# Side-chain chemistry at the interface of a minibinder and a HIT family hydrolase

This site posed a problem of mixed chemistry: a binder had to cover a hydrophobic patch spread over several helices while also accommodating the exposed backbone and mostly acidic side chains around it. The target was a Bacillales protein classed among the diadenosine tetraphosphate (Ap4A) hydrolases and other HIT family hydrolases, possibly a single domain of it. All structures here were predicted, and the binding outcomes came from scoring their interfaces, not from measurement.

Target sequence: MTVTVREVFDLAMETDMIRLAHSIYWAFRERLVELQDDSEMLLGIDYDDPTIDRMTERNALGIGRIQLFVLETASVGWYSFILAENSFEAFHLHMDLFNEEPKNVTKAGRLMIPEMLLADTGEEVSLYEYRKSVKAFPAYVGHAKARQRVLYR

Starting minibinder, 67 residues: NHMVDLFRALYKIYENLFLKSGNFDAFDSDWRKLRGIIERYPLEPETKRKILREADDLYREMDRKKN

A model of the two together, with the target as the first chain:
Amino acid sequence: MTVTVREVFDLAMETDMIRLAHSIYWAFRERLVELQDDSEMLLGIDYDDPTIDRMTERNALGIGRIQLFVLETASVGWYSFILAENSFEAFHLHMDLFNEEPKNVTKAGRLMIPEMLLADTGEEVSLYEYRKSVKAFPAYVGHAKARQRVLYR
Amino acid sequence: NHMVDLFRALYKIYENLFLKSGNFDAFDSDWRKLRGIIERYPLEPETKRKILREADDLYREMDRKKN
């Protein structure tokens, strides 16, 4: 069974491996890999280390601060998306908003990379760009069905 | 065990990035986090010992090369 770029990135984000995460993020932005690629594709890349070091220094991914958490709801196949510092904050915001206990809480940084359609406005943005506009955390971003890139509020 | 495959893939990618970058302080921090996760992950004891030994051996080689 192959290990994908997605799996490596997710673990790096989940474990706060800041330099590794930014290296992979840079490779994705440069269109040198896709998330579904075999992770061995990461070994053949000529990394722009000065650029990646600057991205890491400014913490472009927000590691150790604000992360995306995806929480399985009581409604089968539906997940709430919450930006928070940790899973406890995300868990409690979900409970406050929906008066239910989420079935699980997963740190899901990889889902911040692709553009998401915000159903309310029709705007397509990445959650990294969306996060820049958020004034307070934890913040509820929306709900999505499994495997969909549409966020409802 | 797919998590074992994932940890080993991380070792290969990490070594590759370190050798190309030369930024030991950033990679040392990432390494410590990875090692901590492996220690906490529920693996069979023999498997965990082997994976951690592989990690420690690689770290010692990289640490030697920085000097």
């Amino acid at each position: 069974m192959t290990v994908t770029v997605r799996e490596v990135f997710d673990l790096a984000m989940e474990t706060d491996m800041i330099r590794l995460a930014h290296s992979i993020y840079w490779a994705f932005r440069e269109r040198l890999v896709e998330l579904q690629d075999d992770s061995e594709m990461l070994l053949g890349i000529d990394y722009d280390d000065p650029t990646i070091d600057r991205m890491t220094e400014r913490n472009a991914l927000g590691i150790g601060r604000i992360q995306l958490f995806v929480l399985e709801t009581a409604s089968v196949g539906w997940y709430s998306f919450i930006l928070a510092e940790n899973s406890f904050e995300a868990f409690h915001l979900h409970m406050d908003l929906f008066n239910e206990e989420p079935k699980n809480v997963t740190k899901a940084g990889r889902l911040m990379i692709p553009e998401m359609l915000l159903a309310d406005t029709g705007e397509e943005v990445s959650l990294y760009e969306y996060r820049k506009s958020v004034k307070a955390f934890p913040a509820y971003v929306g709900h999505a069905k499994a495997r969909q890139r549409v966020l409802y509020r | 065990n797919h998590m074992v495959d994932l940890f080993r893939a991380l070792y290969k990618i990490y070594e590759n990035l370190f050798l190309k970058s030369g930024n030991f302080d950033a990679f040392d921090s990432d390494w410590r986090k990875l090692r901590g996760i492996i220690e906490r992950y529920p693996l069979e004891p023999e498997t965990k010992r082997k994976i951690l030994r592989e990690a420690d051996d690689l770290y010692r080689e990289m640490d030697r090369k920085k000097n």

Binder helix 1 lay across target V3, V8 and L11 and ran on past target L43 to Y47. Helix 2 covered target T15 to L20. Each step mutated the incumbent, the best design so far, and was compared with it. Only improvements were carried forward.

## Helix 1 and the edges of the patch

Step 1, F7->Y, reduced predicted binding. Binder F7 had rested against target L11, whereas the tyrosine only grazed it, and binder L10 lost its contact with target V8. The added hydroxyl may have been awkward beside this nonpolar surface, shifting the ring and its neighbours.

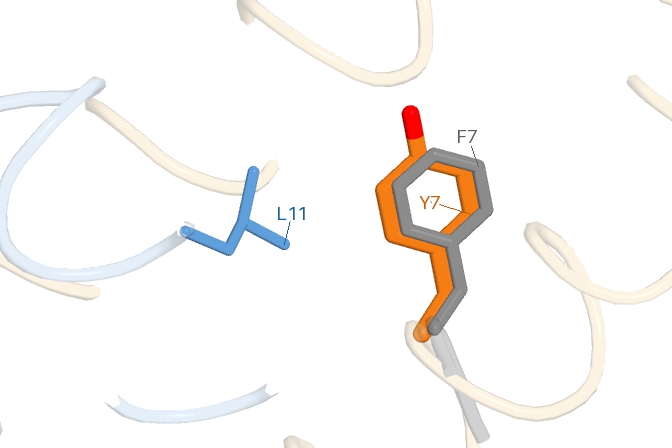
Binder F7->Y beside target L11, with the old side chain in gray, the new one in orange and the target in blue. Each close-up shows one of several predicted models, with close polar atoms joined by dashes; only those that persist from model to model count as bonds in the text.

Step 2 combined K20->M with F27->Q, and computed binding went down. Binder K20 had hydrogen-bonded to the backbone of target L43 and I45. Methionine, which has no side-chain donor, merely brushed the nearby loop. On helix 2, glutamine kept little of the contact that F27 had made with target R19. Either loss could have been responsible.

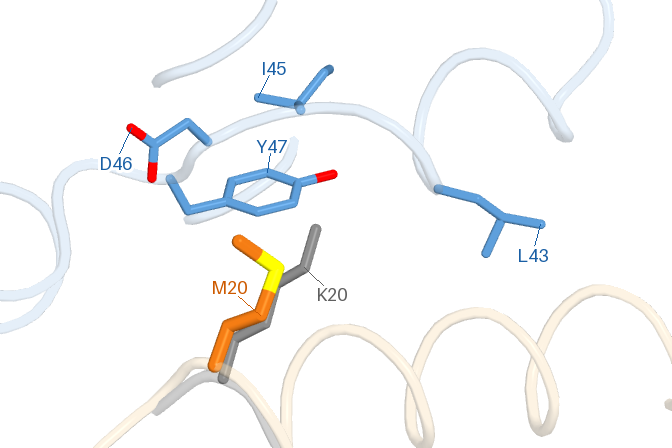
Binder K20->M with target L43, I45, D46 and Y47.

With N16->Y in step 3, predicted binding was improved, and the variant became the incumbent. Binder N16 had touched only target L43. The tyrosine lay along L43, G44, I45 and Y47 and hydrogen-bonded to the I45 backbone, while binder K20 exchanged its own bond to I45 for a salt bridge with target D46. The longer side chain probably helped by reaching loop backbone that asparagine had not engaged.

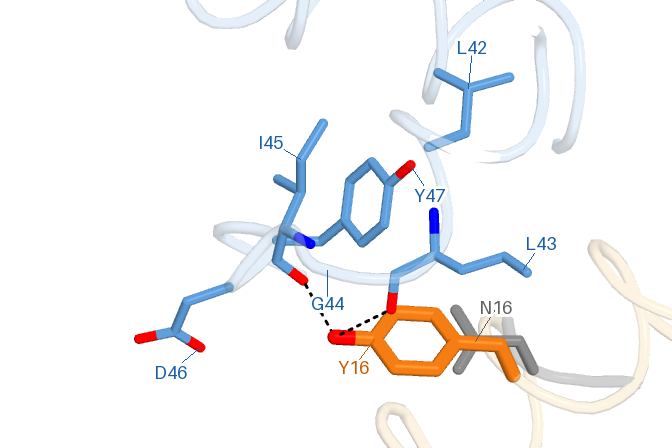
Binder N16->Y with the target segment from L42 to Y47.

## The binder's charged side chains

Step 4, D30->F, gave a far poorer predicted binder. Binder D30 had sat against target M17 and R19 and hydrogen-bonded to the backbone of I18, R19 and L20, as a carboxylate often does at the start of a helix. Phenylalanine kept only the M17 contact, and binder A26 and K33 came away from target R19 and M17, respectively. A bulky nonpolar group likely crowded this spot and shut water away from the backbone amides.

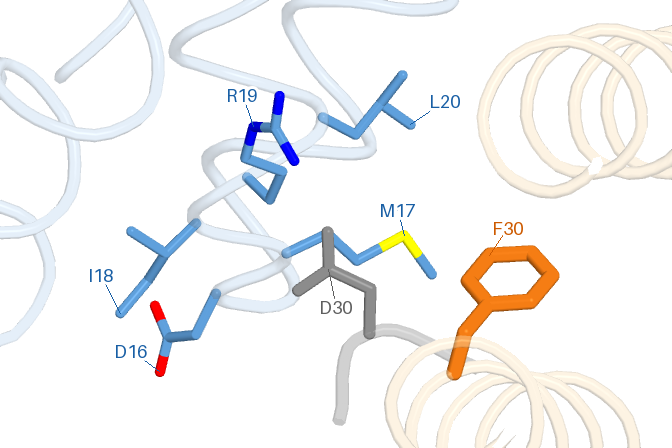
Binder D30->F with target D16, M17, I18, R19 and L20.

In step 5, K12->F sent computed binding sharply down. Binder K12 had formed a salt bridge with target E40 while leaning on L43. The ring could not pair with the acid and hardly reached L43, so the mutation apparently gave up both of the lysine's roles for nothing in return.

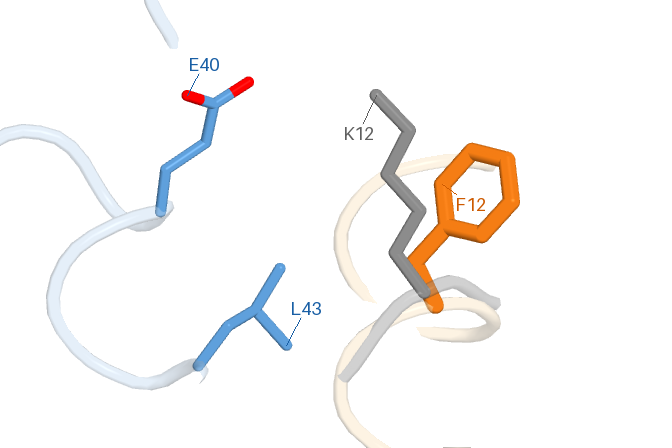
Binder K12->F with target E40 and L43.

Step 6 tried K33->M, and predicted binding was reduced. Binder K33 had donated a hydrogen bond to the backbone of target D16 and lain against D16 and M17. Methionine made only glancing contact with T15 and M17. Without a polar tip to anchor it, the side chain may have had little to hold it against the loop.

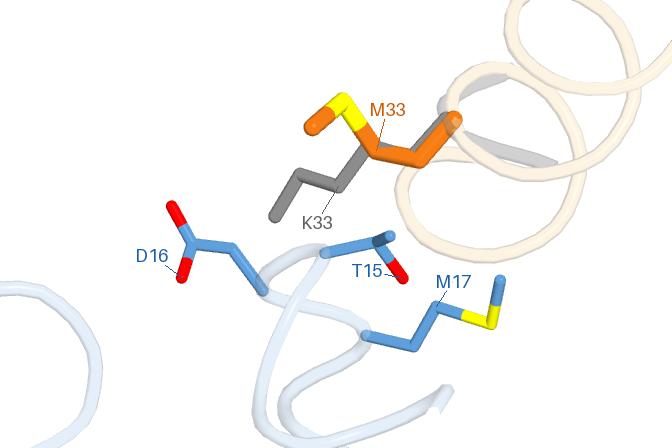
Binder K33->M with target T15, D16 and M17.

At the same position, K33->R in step 7 made a poorer predicted binder. Arginine preserved the hydrogen bond and contact with target D16 but lost M17, and binder K12 slipped off target L43. Charge and a donor were evidently not enough, which suggested that lysine's slimmer shape fitted this loop better.

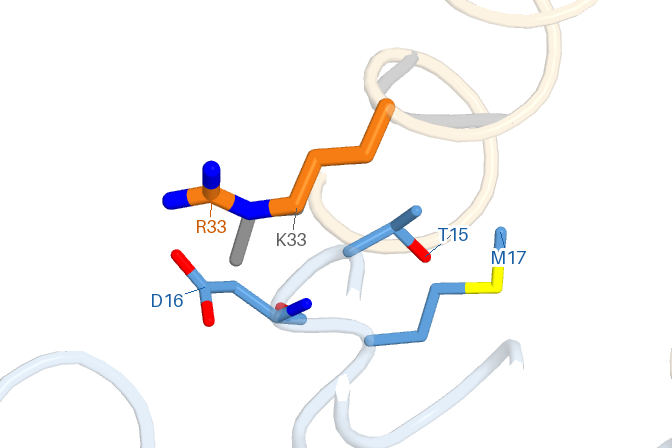
Binder K33->R beside target T15, D16 and M17.

## The hydrophobic patch and the backbone around it

Step 8 paired L6->I with Y11->L, and computed binding went up, so both joined Y16 in the incumbent. Binder I6 kept the leucine's contacts with target E7 and L11 but traded V8 for V3, and binder L10 gained target L20. Binder position 11 had no consistent contact with the target before or after. A subtle reseating of helix 1 was plausible, but neither mutation could be credited alone.

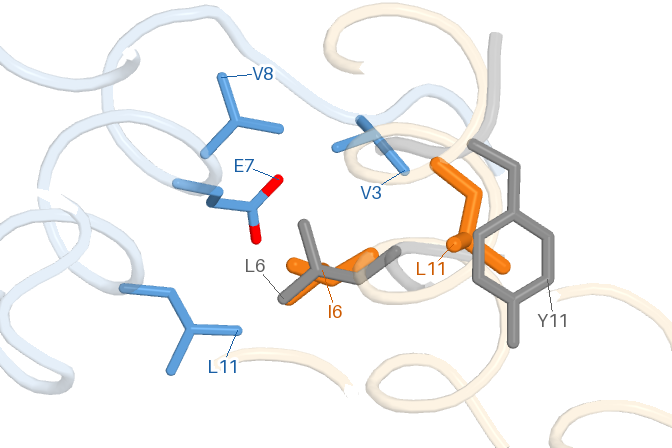
Binder L6->I and Y11->L with target V3, E7, V8 and L11.

After D30->I in step 9, predicted binding was greatly reduced. The complex could not be modelled reliably, leaving no new contacts to compare with the aspartate's bonds to the target backbone. The result fitted the idea that nonpolar bulk was unwelcome at the start of that target helix.

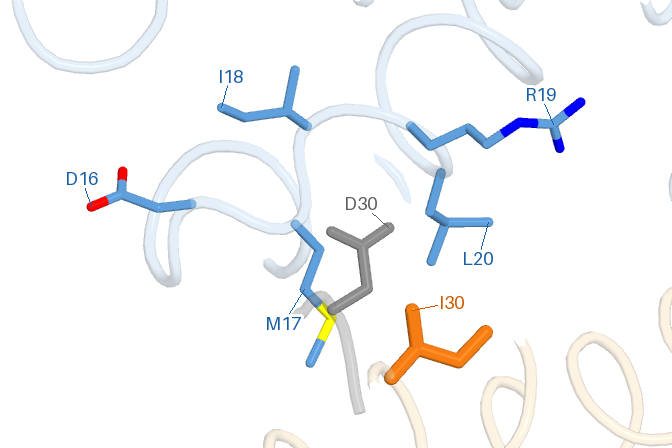
Binder D30->I with the target segment from D16 to L20.

Step 10, Y16->K, left predicted binding essentially unchanged, and Y16 stayed. In this incumbent the tyrosine hydrogen-bonded to the backbone of target L43 and I45 and touched L43 and Y47. Lysine retained only the bond and contact with L43. The ring therefore seemed dispensable, provided that a long side chain brought a donor to this backbone.

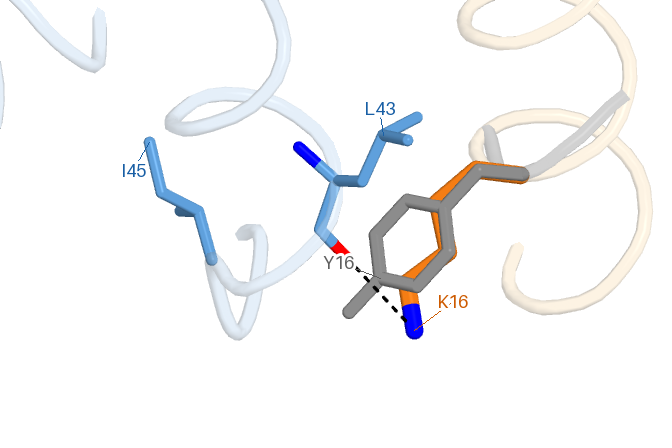
Binder Y16->K with target L43 and I45, the old binder superimposed on the new pose.

Step 11 introduced L10->V, with little change in computed binding, so the leucine was retained. Valine still met target V8 and L11, and touched M17 in place of L20. This part of the patch appeared to accept a smaller aliphatic group.

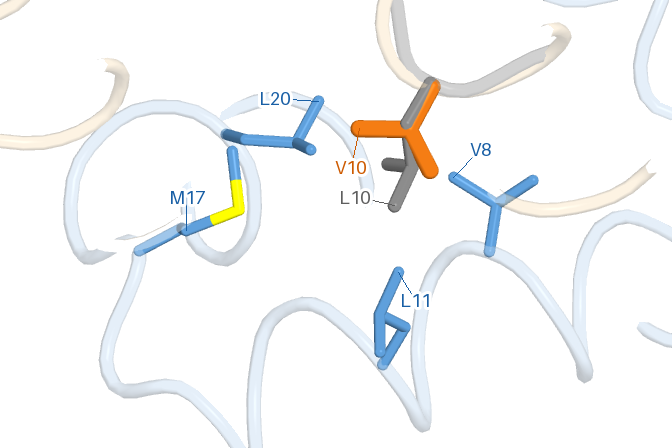
Binder L10->V with target V8, L11, M17 and L20.

L10->F, in step 12, produced a much poorer predicted binder. The ring touched target V8, L11 and L20, as leucine had, and added A12 and M17, so the contacts alone did not explain the drop. Since valine had been tolerated, the likeliest reading was that phenylalanine overfilled the space. Touching more residues need not mean fitting them better.

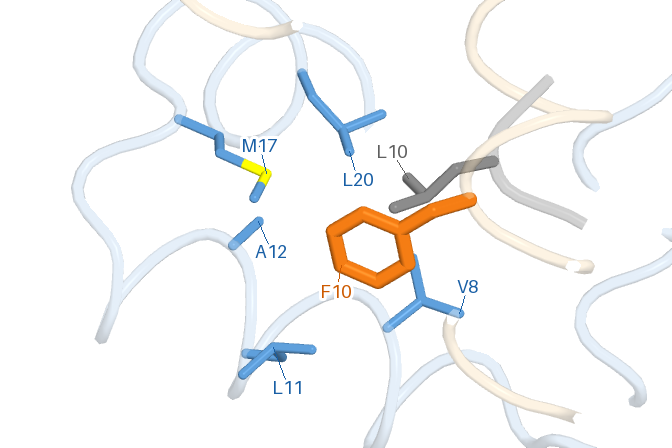
Binder L10->F with target V8, L11, A12, M17 and L20.

## Helix 2 over target M17 and R19

Step 13 brought M3->I together with A26->E, and predicted binding was reduced. Binder position 3 lost its faint contact with target L11. Binder E26 stayed against target R19 and added a salt bridge to it, but also came close to target D53, and the hydrogen bond from binder N23 to D53 disappeared. Repulsion between the acids may have outweighed the new pairing, although M3->I could also have contributed.

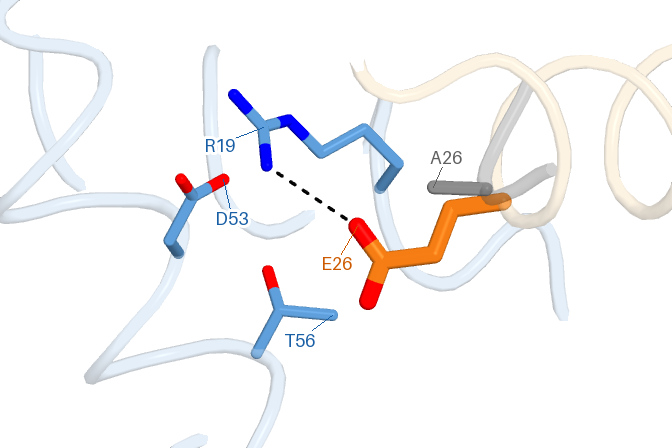
Binder A26->E with target R19, D53 and T56.

When F27->V and K33->N were combined in step 14, computed binding went down steeply. Valine no longer reached target R19. Asparagine kept the hydrogen bond to the target D16 backbone but lacked the lysine's close fit against D16 and M17. Binder N23 also let go of target D53, and new contacts from binder I13 to target L20 and binder Y14 to target M17 did not compensate. Shortening both side chains probably loosened helix 2 on the target, in shares that could not be separated.

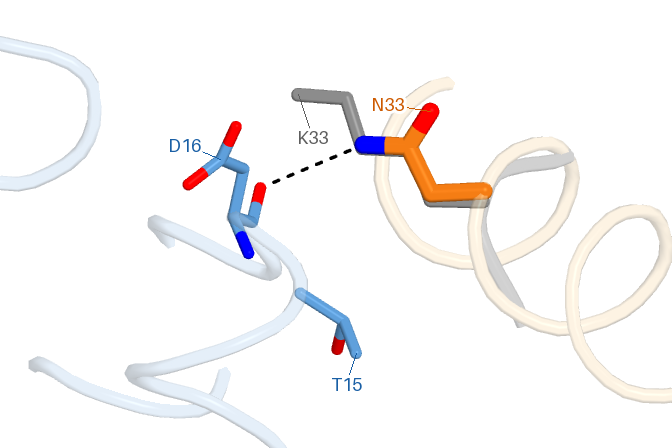
Binder K33->N with target T15 and D16, the old binder overlaid on the new pose.

Step 15, L34->M, yielded a comparable predicted binder and was not carried forward. Both side chains lay against target M17. Elsewhere, binder M3 settled onto target L11, and binder L10 exchanged target V8 for M17. One flexible hydrophobic residue seemed to serve about as well as the other.

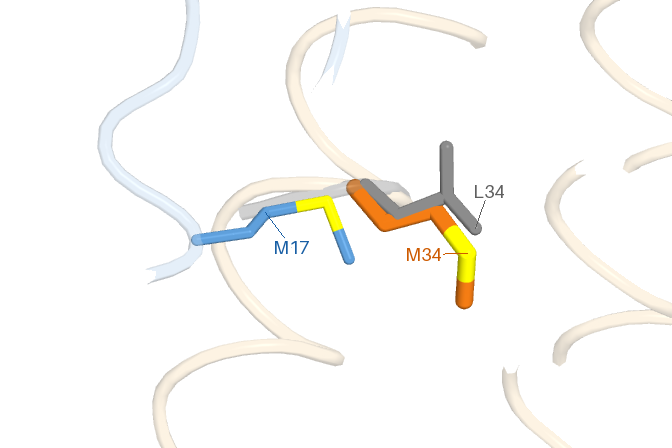
Binder L34->M beside target M17.

With D30->G in step 16, predicted binding was about the same, and the incumbent kept D30. Glycine made none of the aspartate's contacts or hydrogen bonds. Binder L10 and L17 also lost target L20 and binder I13 lost target L42, while binder Y14 gained target M17. These contacts did not account for the even outcome. Perhaps glycine left room for water to satisfy the target backbone, which would mean that phenylalanine and isoleucine had suffered more from their nonpolar bulk than from the missing carboxylate.

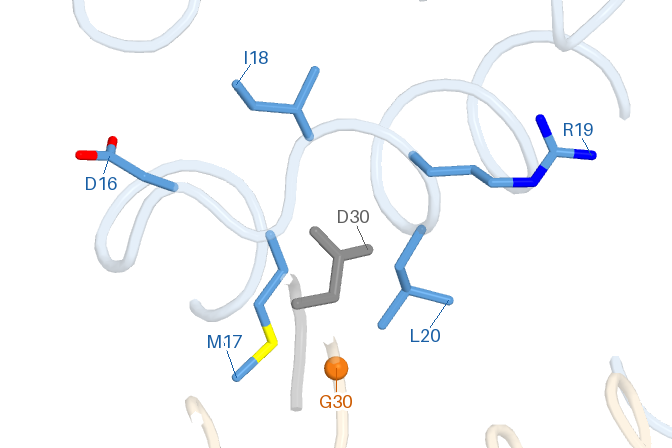
Binder D30->G with target D16, M17, I18, R19 and L20.

## The middle of helix 1 and the loop beyond it

Step 17 made the mutation I13->T, and computed binding held roughly level, so I13 remained. Isoleucine had touched target V8, L42 and L43, whereas threonine kept only L42. Binder M3 gained target L11, and binder L10 moved from target V8 to M17. Those adjustments may have offset the smaller, more polar side chain.

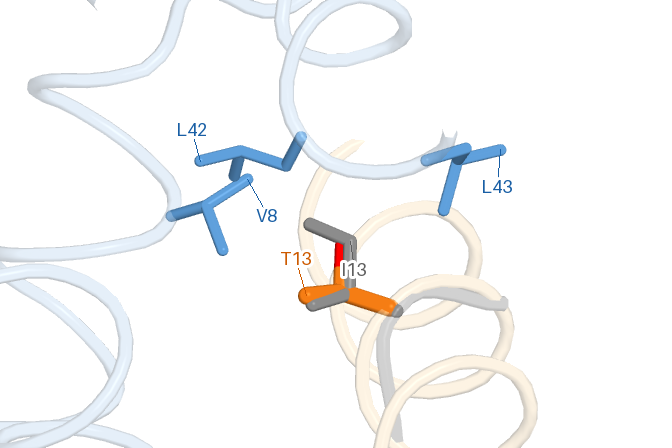
Binder I13->T with target V8, L42 and L43, the old binder superimposed on the new pose.

Step 18, Y14->L, gave a better predicted binder, which became the incumbent. The tyrosine had only skimmed target L20, while leucine nestled against both M17 and L20. Binder I13 also reached target L20, and binder S21 met target D49, although binder F27 and K33 lost their close contacts with target R19 and D16, respectively. The compact aliphatic side chain probably let helix 1 sit more snugly on the patch.

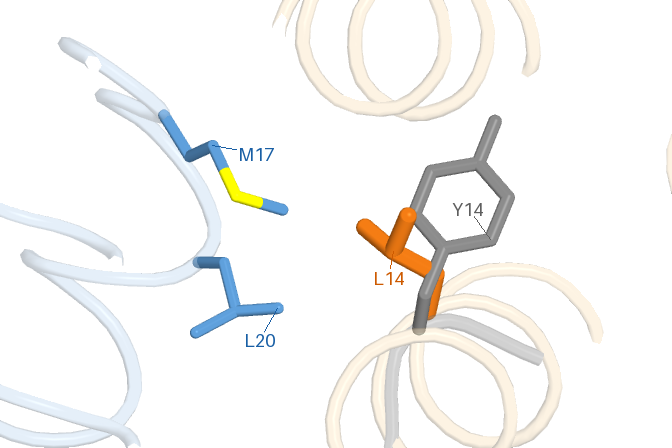
Binder Y14->L with target M17 and L20.

In step 19, N23->Q left predicted binding practically unchanged and was not adopted. From the binder's loop, glutamine kept the hydrogen bond to target D53 and added one to target R19, while binder S21 lost target D49. Hydrogen bonds at an interface edge compete with water, which may be why the addition brought no net gain.

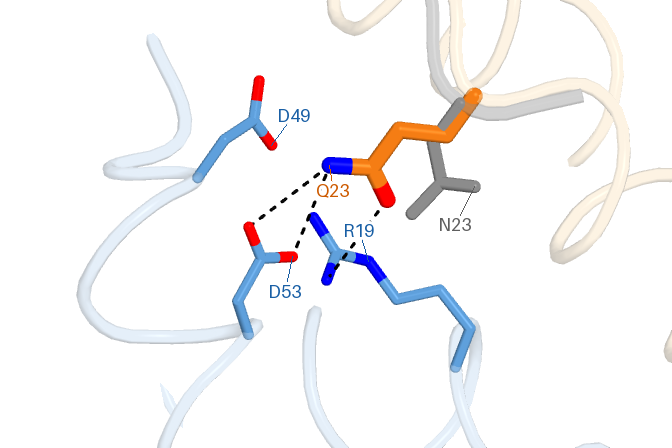
Binder N23->Q with target R19, D49 and D53.

## The interface as a whole

The best design was the incumbent from step 18, carrying L6->I, Y11->L, Y14->L and N16->Y. It was a far better predicted binder than the start, and its interface was modelled with confidence.

Its sequence: NHMVDIFRALLKILEYLFLKSGNFDAFDSDWRKLRGIIERYPLEPETKRKILREADDLYREMDRKKN

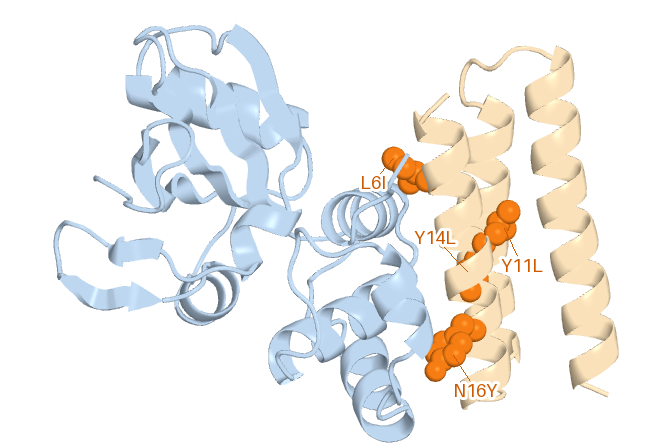
The whole final complex, with the target in pale blue, the binder in pale orange and the side chains that differ from the start as orange spheres.

The predictions favored an aliphatic core on binder helix 1, with I6, L10, I13, L14 and L17 covering the patch formed by target V3, V8, L11, M17, L20 and L42. Fit appeared to matter more than size. Binder position 10 accepted leucine or valine but not phenylalanine, position 14 preferred leucine to tyrosine, and position 13 tolerated threonine. At the margins, phenylalanine was favored over tyrosine at binder position 7, and either leucine or methionine served at 34.

Around that core, the predictions favored long side chains able to reach the target's acids and backbone. These were binder K12 facing target E40, and tyrosine or lysine at binder position 16 facing the backbone near target L43. Binder K20 paired with target D46 and D49, though it was never tested alone. Lysine also outperformed methionine and arginine at binder position 33, even though its contacts had faded in the best design.

Binder position 30 was best left as an aspartate capping the target helix at I18 to L20, with glycine about as good. The clearest things to avoid, by these predictions, were nonpolar bulk at that position and phenylalanine in place of binder L10 or K12. Paired mutations argued more tentatively against placing an acid near target D53 or shortening binder positions 27 and 33 together.